# Changing a nanobody against RsfS

The target is the ribosomal silencing factor RsfS from unclassified Gammaproteobacteria: MNKKLNNLIKKNLEEVKAIDTKILDLSKIDAFTEQLIVTTGTSKPHISAISKKITEELKKNKIKVYGFEGRGSKDWVLIDLGEVVLNIMSSSARELYDLESLWDPNL

The starting nanobody, numbered sequentially like the target, is: DVQLQESGGGSVQAGGSLTLSCTASGLISRHSIMGWYRQAPGKERELIATITSSGNANYKDSVQGRFIITRDNTGDNTKSTVTLQMNRLKPEDTAVYYCNTVSPGDTEGTWGQGTRVTVSS

Computed backbone of the complex, before any changes:
Amino acid sequence: MNKKLNNLIKKNLEEVKAIDTKILDLSKIDAFTEQLIVTTGTSKPHISAISKKITEELKKNKIKVYGFEGRGSKDWVLIDLGEVVLNIMSSSARELYDLESLWDPNL
Amino acid sequence: DVQLQESGGGSVQAGGSLTLSCTASGLISRHSIMGWYRQAPGKERELIATITSSGNANYKDSVQGRFIITRDNTGDNTKSTVTLQMNRLKPEDTAVYYCNTVSPGDTEGTWGQGTRVTVSS
């Protein structure tokens, strides 16, 4: 688990007031990444602000972004960092798709 | 563009089984969630099962333990097949069943045309 990357992401999510950040460790299952992070934005502008803050900090720290899906979405933006995949979701999309249960290794 | 085709619907007696299939063709995000919805006459469409590209699944309580969703993806990401094994069917499972794919930036998703399941008492 990459604790420096996790701490960087958590700190910056708190600074932009992202809501209810959850971190799922997928390293014990055969998944597309080792860690899934899910957080909530309250509006399209807020989701954009979260996305911008995170990508700016990653660039400042020279961390490669492998993918960025859903730019401008009001419901679901994904930032792929390889070992970590960050999901920034509206509360409605987060509740409907329930990534936390889908990826819970204890279920 | 992604296209979905459902198949496998039909009529069965209560307690019977059916297998639905959904083939998605086109470029499909590896972060997509595919799933099955159903809509009974006069009711809203309801999500009953979802599955990730890695095979992690979630089910609505009303089908948990009776339905099994599986997903198989081609290595080039141009085709995904999702299967819904429906066991111990009840008359209240009668509905049109729809396959759906959603992904980051596309939460409306892509829908198939539906396949009808009728369960007689």
């Amino acid at each position: 688990m990459n604790k420096k990357l996790n701490n960087l992401i958590k700190k910056n999510l708190e600074e932009v007031k992202a809501i209810d950040t959850k971190i799922l460790d997928l390293s014990k299952i055969d998944a597309f990444t080792e860690q899934l992070i899910v957080t909530t934005g309250t509006s399209k502008p807020h989701i954009s602000a979260i996305s911008k803050k995170i990508t700016e900090e990653l660039k400042k720290n020279k961390i490669k972004v492998y993918g960025f899906e859903g730019r401008g979405s009001k419901d679901w933006v994904l930032i792929d960092l390889g070992e970590v995949v960050l999901n920034i979701m509206s509360s409605s999309a987060r509740e409907l798709y329930d990534l936390e249960s889908l990826w819970d290794p204890n279920l | 563009d992604v296209q979905l085709q459902e198949s496998g619907g039909g009529s069965v007696q209560a307690g019977g089984s059916l297998t639905l299939s959904c083939t998605a063709s086109g470029l499909i995000s590896r972060h997509s969630i595919m799933g099955w919805y159903r809509q009974a006459p006069g009711k809203e469409r309801e999500l009953i099962a979802t599955i990730t590209s890695s095979g992690n699944a979630n089910y609505k309580d009303s089908v948990q333990g009776r339905f099994i969703i599986t997903r198989d993806n081609t290595g080039d990401n141009t085709k995904s097949t999702v299967t819904l094994q429906m066991n111990r069917l009840k008359p209240e499972d009668t509905a049109v069943y729809y396959c759906n794919t959603v992904s980051p930036g596309d939460t409306e998703g892509t829908w198939g045309q539906g396949t009808r399941v009728t369960v007689s008492s």

All structures and binding changes here come from a model's predictions of each interface, not from measurements.

## His31Ile + Thr52Val + Glu108Asp

True or false: His31Ile + Thr52Val + Glu108Asp binds less tightly than the starting nanobody? False; it is predicted to bind more tightly and becomes the working design.

In CDR1, Ile31 keeps histidine's contacts with target Phe32 and Leu78 and adds Trp76 and Trp103. In CDR2, Val52 meets target Leu102 and Trp103 as threonine does, but without a hydroxyl. Position 108 makes no lasting contact either way. Nonpolar side chains probably suit this greasy surface, though no single change can claim the gain.

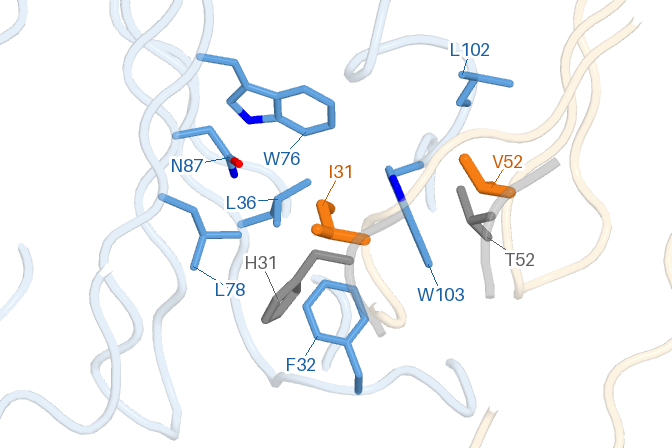
His31Ile and Thr52Val, with old side chains gray, new ones orange, and target residues, including Phe32, Trp76 and Trp103, blue. In every panel, a dashed line is a polar contact in that particular model; the text goes by what most predictions agree on, which may be fewer bonds.

## Ile31Val + Ile33Val + Pro104Ile

What does Ile31Val + Ile33Val + Pro104Ile do to binding? It severely impairs predicted binding.

In the working design, all three binder residues touch target Trp76, and Ile33 also reaches Tyr97, Leu99 and Leu102. The candidate cannot be placed reliably, so looser packing and a less rigid CDR3 are only possible explanations.

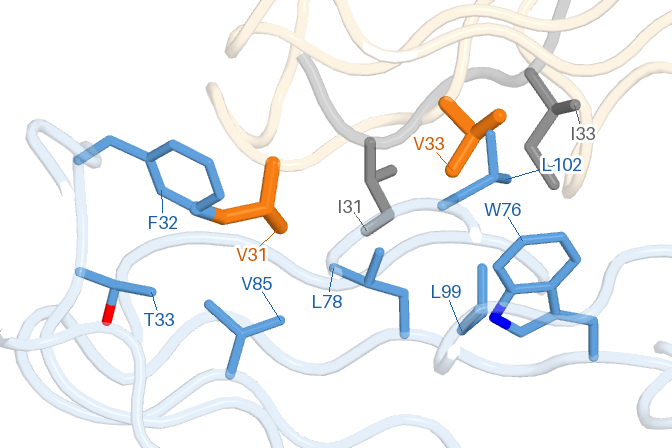
Ile31Val and Ile33Val beside target Phe32, Trp76 and Leu102.

## Ile31Arg + Val102Asp + Thr107Met

Would you say Ile31Arg + Val102Asp + Thr107Met binds more tightly or more loosely? Far more loosely, the model predicts.

No dependable complex emerges. Charges replace Ile31, in its hydrophobic patch, and Val102, against target Tyr97, and burying them is probably costly. Methionine also lacks the hydroxyl with which binder Thr107 bonds to target Asp75.

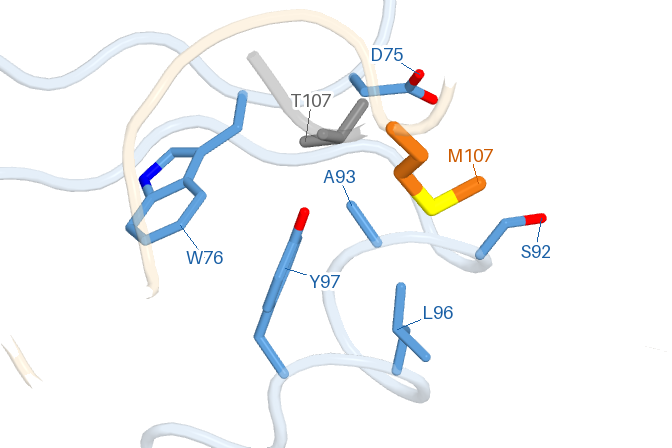
Thr107Met beside target Asp75, Trp76 and Tyr97.

## Asn56Tyr + Pro104Met

Is it true that Asn56Tyr + Pro104Met binds less tightly than the working design? True; predicted binding is much weaker.

Binder Asn56 hydrogen-bonds to the backbone of target Leu102, while Pro104 rests on target Glu69, Trp76 and Leu78. The larger replacements may fit poorly, but their placement is too uncertain to tell.

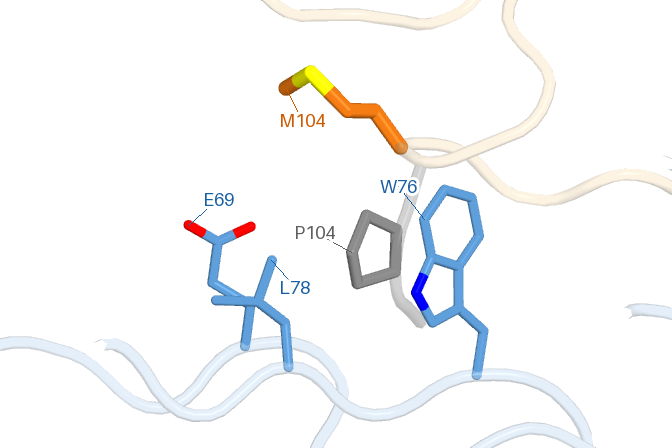
Pro104Met, laid onto the working design's pose, beside target Glu69, Trp76 and Leu78.

## Ile33Gly + Thr50Gly + Ser54Asn

How does Ile33Gly + Thr50Gly + Ser54Asn affect binding? It weakens modelled binding.

Gly33 loses all of isoleucine's packing against target Trp76, Tyr97, Leu99 and Leu102. Binder position 50 still grazes target Leu102, and 54 still meets Trp103. The missing isoleucine is the likeliest cause, apparently outweighing new CDR3 backbone hydrogen bonds to target Ser73.

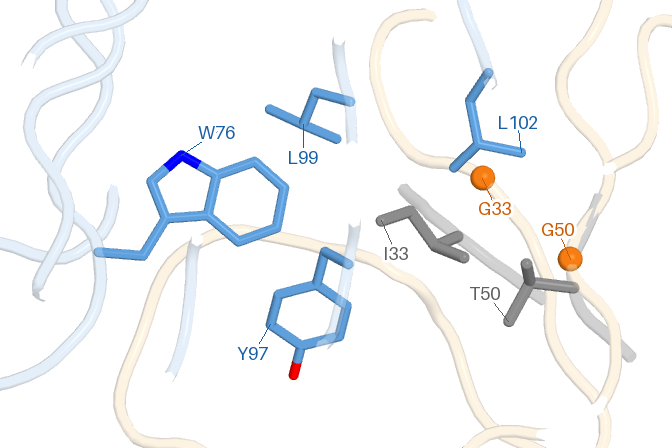
Ile33Gly and Thr50Gly beside target Trp76, Tyr97, Leu99 and Leu102.

## Ser53Ala + Val102Lys

Could you tell me whether Ser53Ala + Val102Lys tightens or loosens binding? It is predicted to loosen it greatly.

Binder Ser53 only brushes target Trp103, so suspicion falls on lysine, which puts a long, charged chain where valine lies against target Tyr97. There is no trustworthy structure to confirm this.

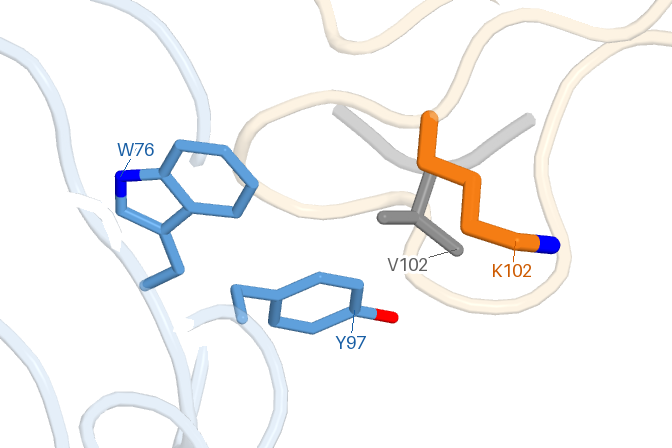
Val102Lys beside target Trp76 and Tyr97.

## Ser54Tyr + Asn58Ile

True or false: Ser54Tyr + Asn58Ile binds less tightly than the working design? False; computed binding is tighter, and both changes are carried forward.

Tyr54 keeps serine's contact with target Trp103 and extends to Ile29. Ile58 gives up a hydrogen bond to target Ser101 but lies along Asp98, Ser101 and Leu102. Binder Asn56 also gains a bond to the backbone of target Asp104. Broader CDR2 packing plausibly explains the gain.

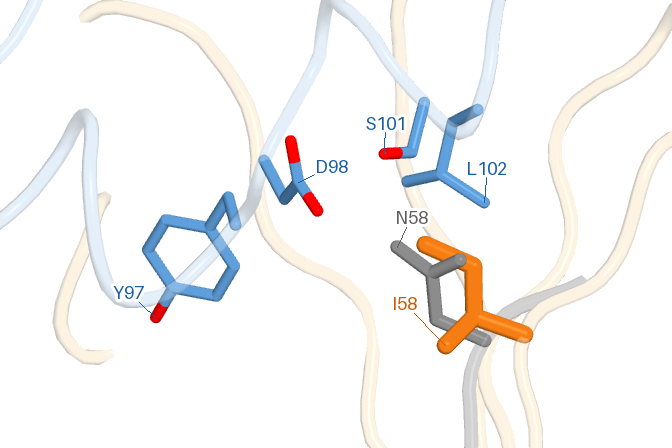
Asn58Ile beside target Asp98, Ser101 and Leu102.

## Ser103Leu + Pro104Lys

What happens to binding with Ser103Leu + Pro104Lys? It falls sharply in the prediction.

Binder Leu103, replacing a serine with little contact, takes over proline's place on target Glu69, Trp76 and Leu78, while Lys104 merely skims target Gly70 and Ser73. The nanobody shifts, and its Ser29 loses a hydrogen bond to target Glu69. Covering the same patch seems insufficient when the surrounding fit is disturbed.

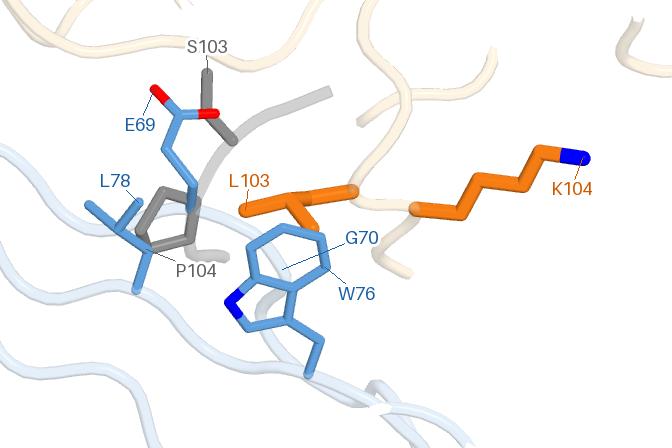
Ser103Leu and Pro104Lys near target Glu69, Trp76 and Leu78, with the old binder laid onto the new pose.

## Asn56Ser + Gly105Asp

Would you expect Asn56Ser + Gly105Asp to bind more tightly or more loosely? More loosely, according to the model.

Ser56 keeps the bond to target Leu102's backbone but loses the one to Asp104. Asp105 trades glycine's backbone pairing with target Trp76 for a bond to Gly70, and sits close to target Glu69, where the two negative charges probably repel.

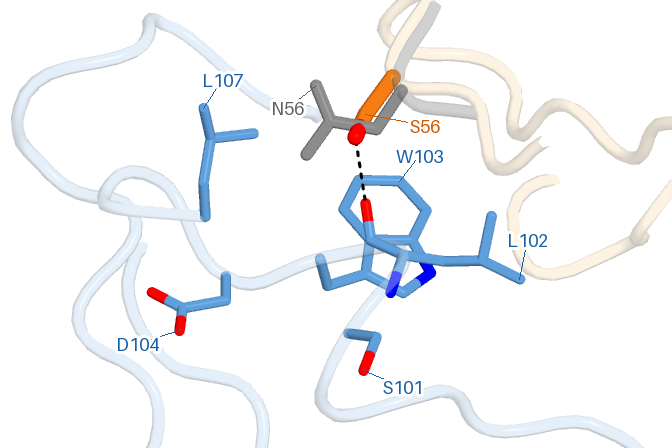
Asn56Ser beside target Leu102, Asp104 and Leu107.

## Val52Ile + Tyr54Asn + Ile58Lys

Is it true that Val52Ile + Tyr54Asn + Ile58Lys weakens binding? True, and the predicted loss is large.

Ile52 retains valine's contacts, but Asn54 hardly reaches target Ile29 and Trp103. Lys58 forms a salt bridge with target Asp98 while leaving Ser101 and Leu102. The charge pair seems a poor exchange for the lost packing.

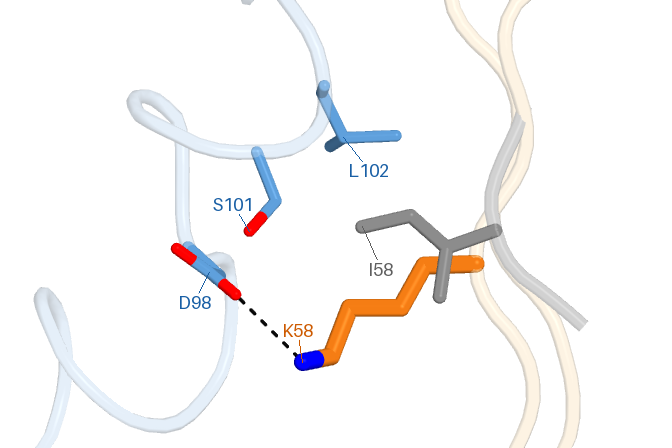
Ile58Lys beside target Asp98, Ser101 and Leu102.

## Ile33Val + Pro104Gln

What does Ile33Val + Pro104Gln do to binding? It greatly impairs computed binding.

Both original residues press against target Trp76. Valine is shorter than isoleucine, and glutamine is more polar and flexible than proline. Either could undermine the fit, but the model finds no convincing arrangement to inspect.

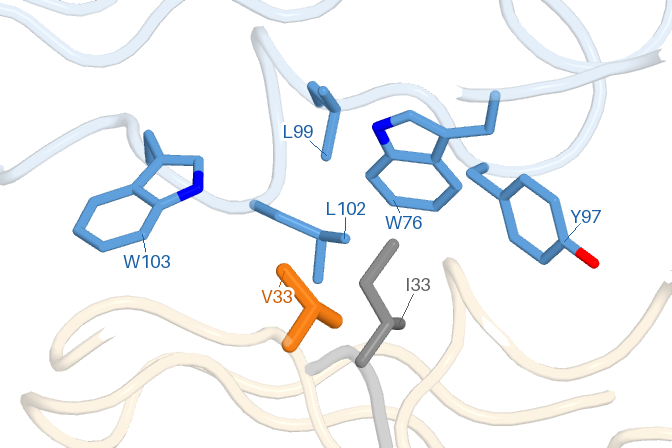
Ile33Val beside target Trp76, Tyr97, Leu99 and Leu102.

## Val52Leu + Ser53His + Tyr54Trp

Can you tell me whether Val52Leu + Ser53His + Tyr54Trp binds more tightly or more loosely? More loosely, by prediction.

Trp54 adds target Leu26, Ala31, Phe32 and Leu36 to tyrosine's partners, Leu52 keeps valine's, and His53 has no stable contact. Meanwhile, binder Asn56 loses its packing and its bond to target Asp104. CDR2 may be accommodating the combined bulk at a cost.

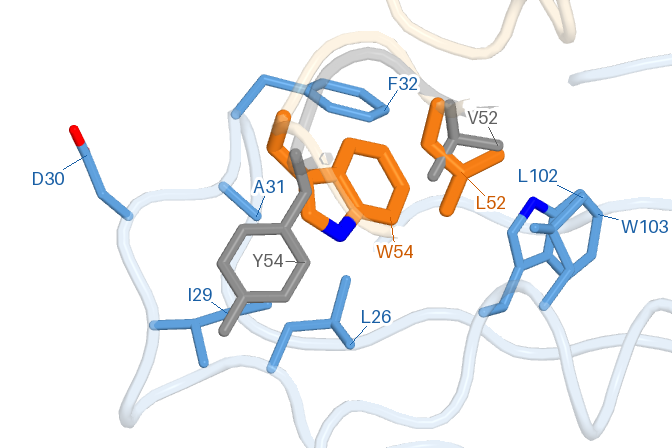
Tyr54Trp and Val52Leu beside target Leu26, Ile29, Phe32 and Trp103.

## Ile31Phe + Gly105Tyr

True or false: Ile31Phe + Gly105Tyr binds less tightly than the working design? True; modelled binding is weaker.

Phe31 exchanges target Trp76 and Trp103 for Val85 and the acidic Glu69 and Asp80, probably poorer company for a nonpolar ring. Tyr105 leans on target Glu69 but loses glycine's backbone bond to Trp76.

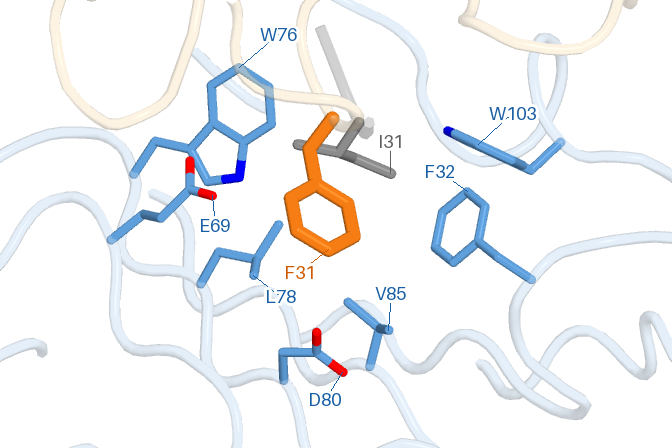
Ile31Phe beside target Phe32, Glu69, Trp76 and Asp80.

## Tyr54Trp + Asn56Gly

How does Tyr54Trp + Asn56Gly affect binding? It enhances predicted binding, and this candidate becomes the working design.

Trp54 holds on to target Ile29 and Trp103, adds Pro105, and takes over binder Asn56's hydrogen bond to the backbone of target Leu102. Gly56 makes little contact. Tryptophan sits differently here than alongside Val52Leu + Ser53His, so its value seems to depend on its neighbours; glycine may give it room.

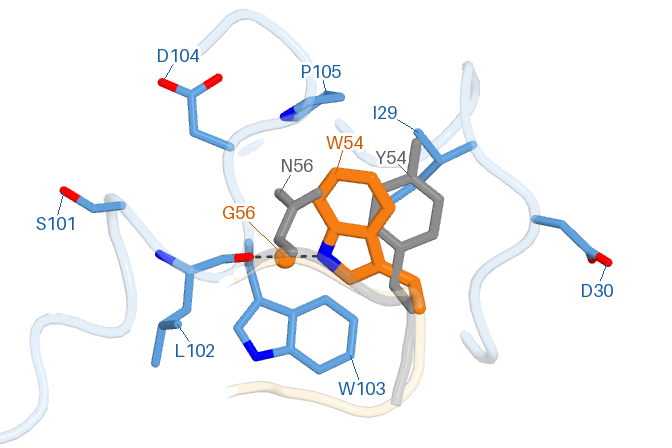
Tyr54Trp and Asn56Gly beside target Ile29, Leu102, Trp103 and Pro105.

## Thr50Asn + Ser103Arg

Would you say Thr50Asn + Ser103Arg tightens or loosens binding? It loosens it in the model.

Asn50 meets target Leu102 more fully than threonine does, and Arg103, like serine, only grazes target Trp76. Binder Trp54 loses target Pro105, but the contacts do not clearly explain the decline.

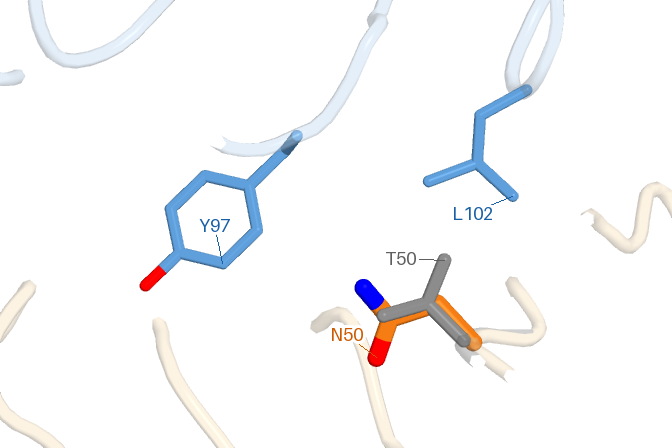
Thr50Asn beside target Tyr97 and Leu102.

## Ile51Leu + Ile58Thr

Is it true that Ile51Leu + Ile58Thr binds less tightly? True; it is expected to bind far less tightly.

The smaller, more polar Thr58 keeps target Leu102 but loses Asp98 and Ser101. Leu51 gives up a marginal contact, and binder Trp54 parts from target Ile29. Thinner packing at 58 or altered support for CDR2 at 51 could be responsible.

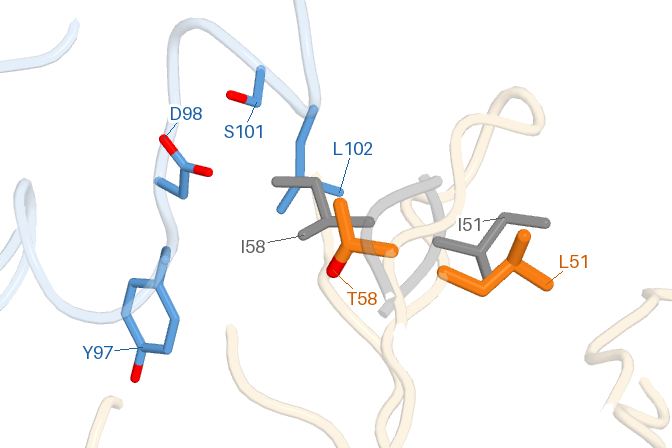
Ile58Thr and Ile51Leu beside target Asp98, Ser101 and Leu102.

## Ile33Tyr + Val102Leu

What happens to binding with Ile33Tyr + Val102Leu? Predicted binding drops steeply.

Tyr33 reaches target Trp103 but loses Tyr97 and Leu102, while binder Leu102 stays on target Tyr97. The nanobody moves, pulling its Ile31 off target Trp76 and Trp103. This suggests too little room for the larger pair.

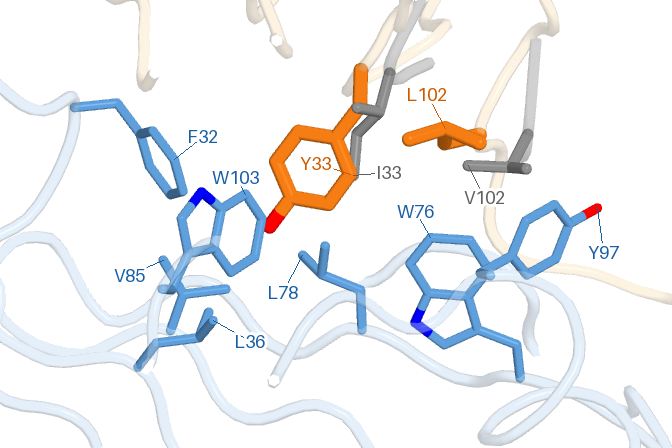
Ile33Tyr and Val102Leu near target Trp76, Tyr97 and Trp103, with the old binder laid onto the new pose.

## Ile51Glu + Ile58Tyr

Could you tell me whether Ile51Glu + Ile58Tyr binds more tightly or more loosely? Much more loosely, the model predicts.

Tyr58 loses isoleucine's packing and scarcely reaches target Leu102, and Glu51 finds no lasting target partner. Binder Trp54 also loses its hydrogen bond and its hold on target Ile29 and Pro105, suggesting a disturbance across CDR2.

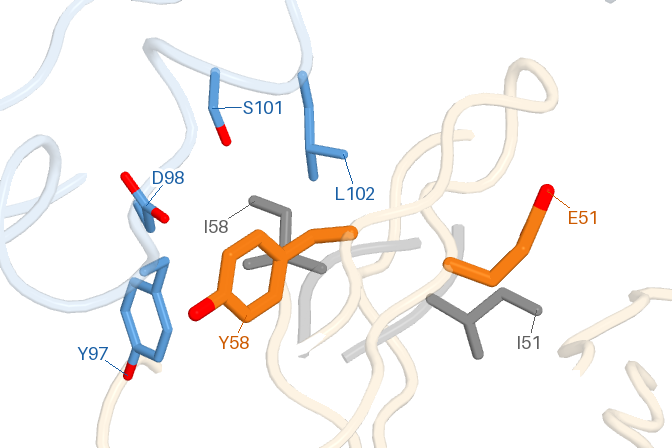
Ile58Tyr and Ile51Glu beside target Asp98, Ser101 and Leu102.

## His31Ile + Thr52Val + Ser54Trp + Asn56Gly + Asn58Ile + Glu108Asp

The best design carries these changes, has a confidently modelled interface, and is predicted to bind far better than the start: DVQLQESGGGSVQAGGSLTLSCTASGLISRISIMGWYRQAPGKERELIATIVSWGGAIYKDSVQGRFIITRDNTGDNTKSTVTLQMNRLKPEDTAVYYCNTVSPGDTDGTWGQGTRVTVSS

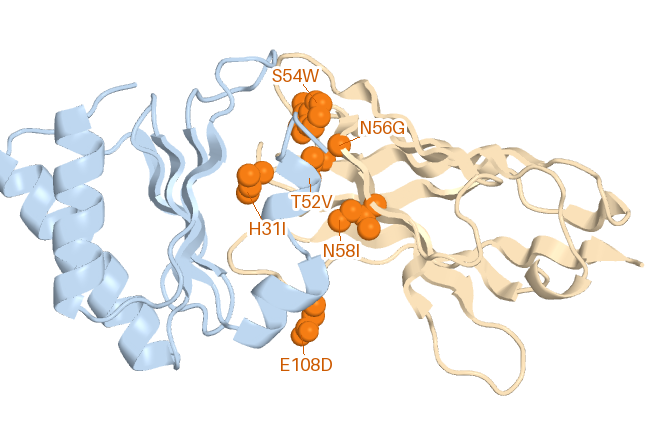
The final complex, with the target pale blue, the binder pale orange and side chains that differ from the start as orange spheres.

So what does RsfS want from a binder? The predictions favor branched, nonpolar side chains on the patch around target Trp76, Tyr97, Leu102 and Trp103: isoleucine at binder positions 31, 33 and 58, and valine at 52 and 102. They also favor an aromatic ring at 54, best as tryptophan paired with Gly56.

In CDR3, they favor keeping Pro104 for its packing, Gly105 for its backbone bond to target Trp76, and Thr107 for its bond to target Asp75. Binder Ser29 and Arg30, never varied, supply polar links to target Glu69 and Asp80.

They argue against charges in the hydrophobic contacts, an acid beside target Glu69, and shrinking or enlarging the isoleucines at 31, 33 and 58. Because every candidate combines changes, each preference remains an inference.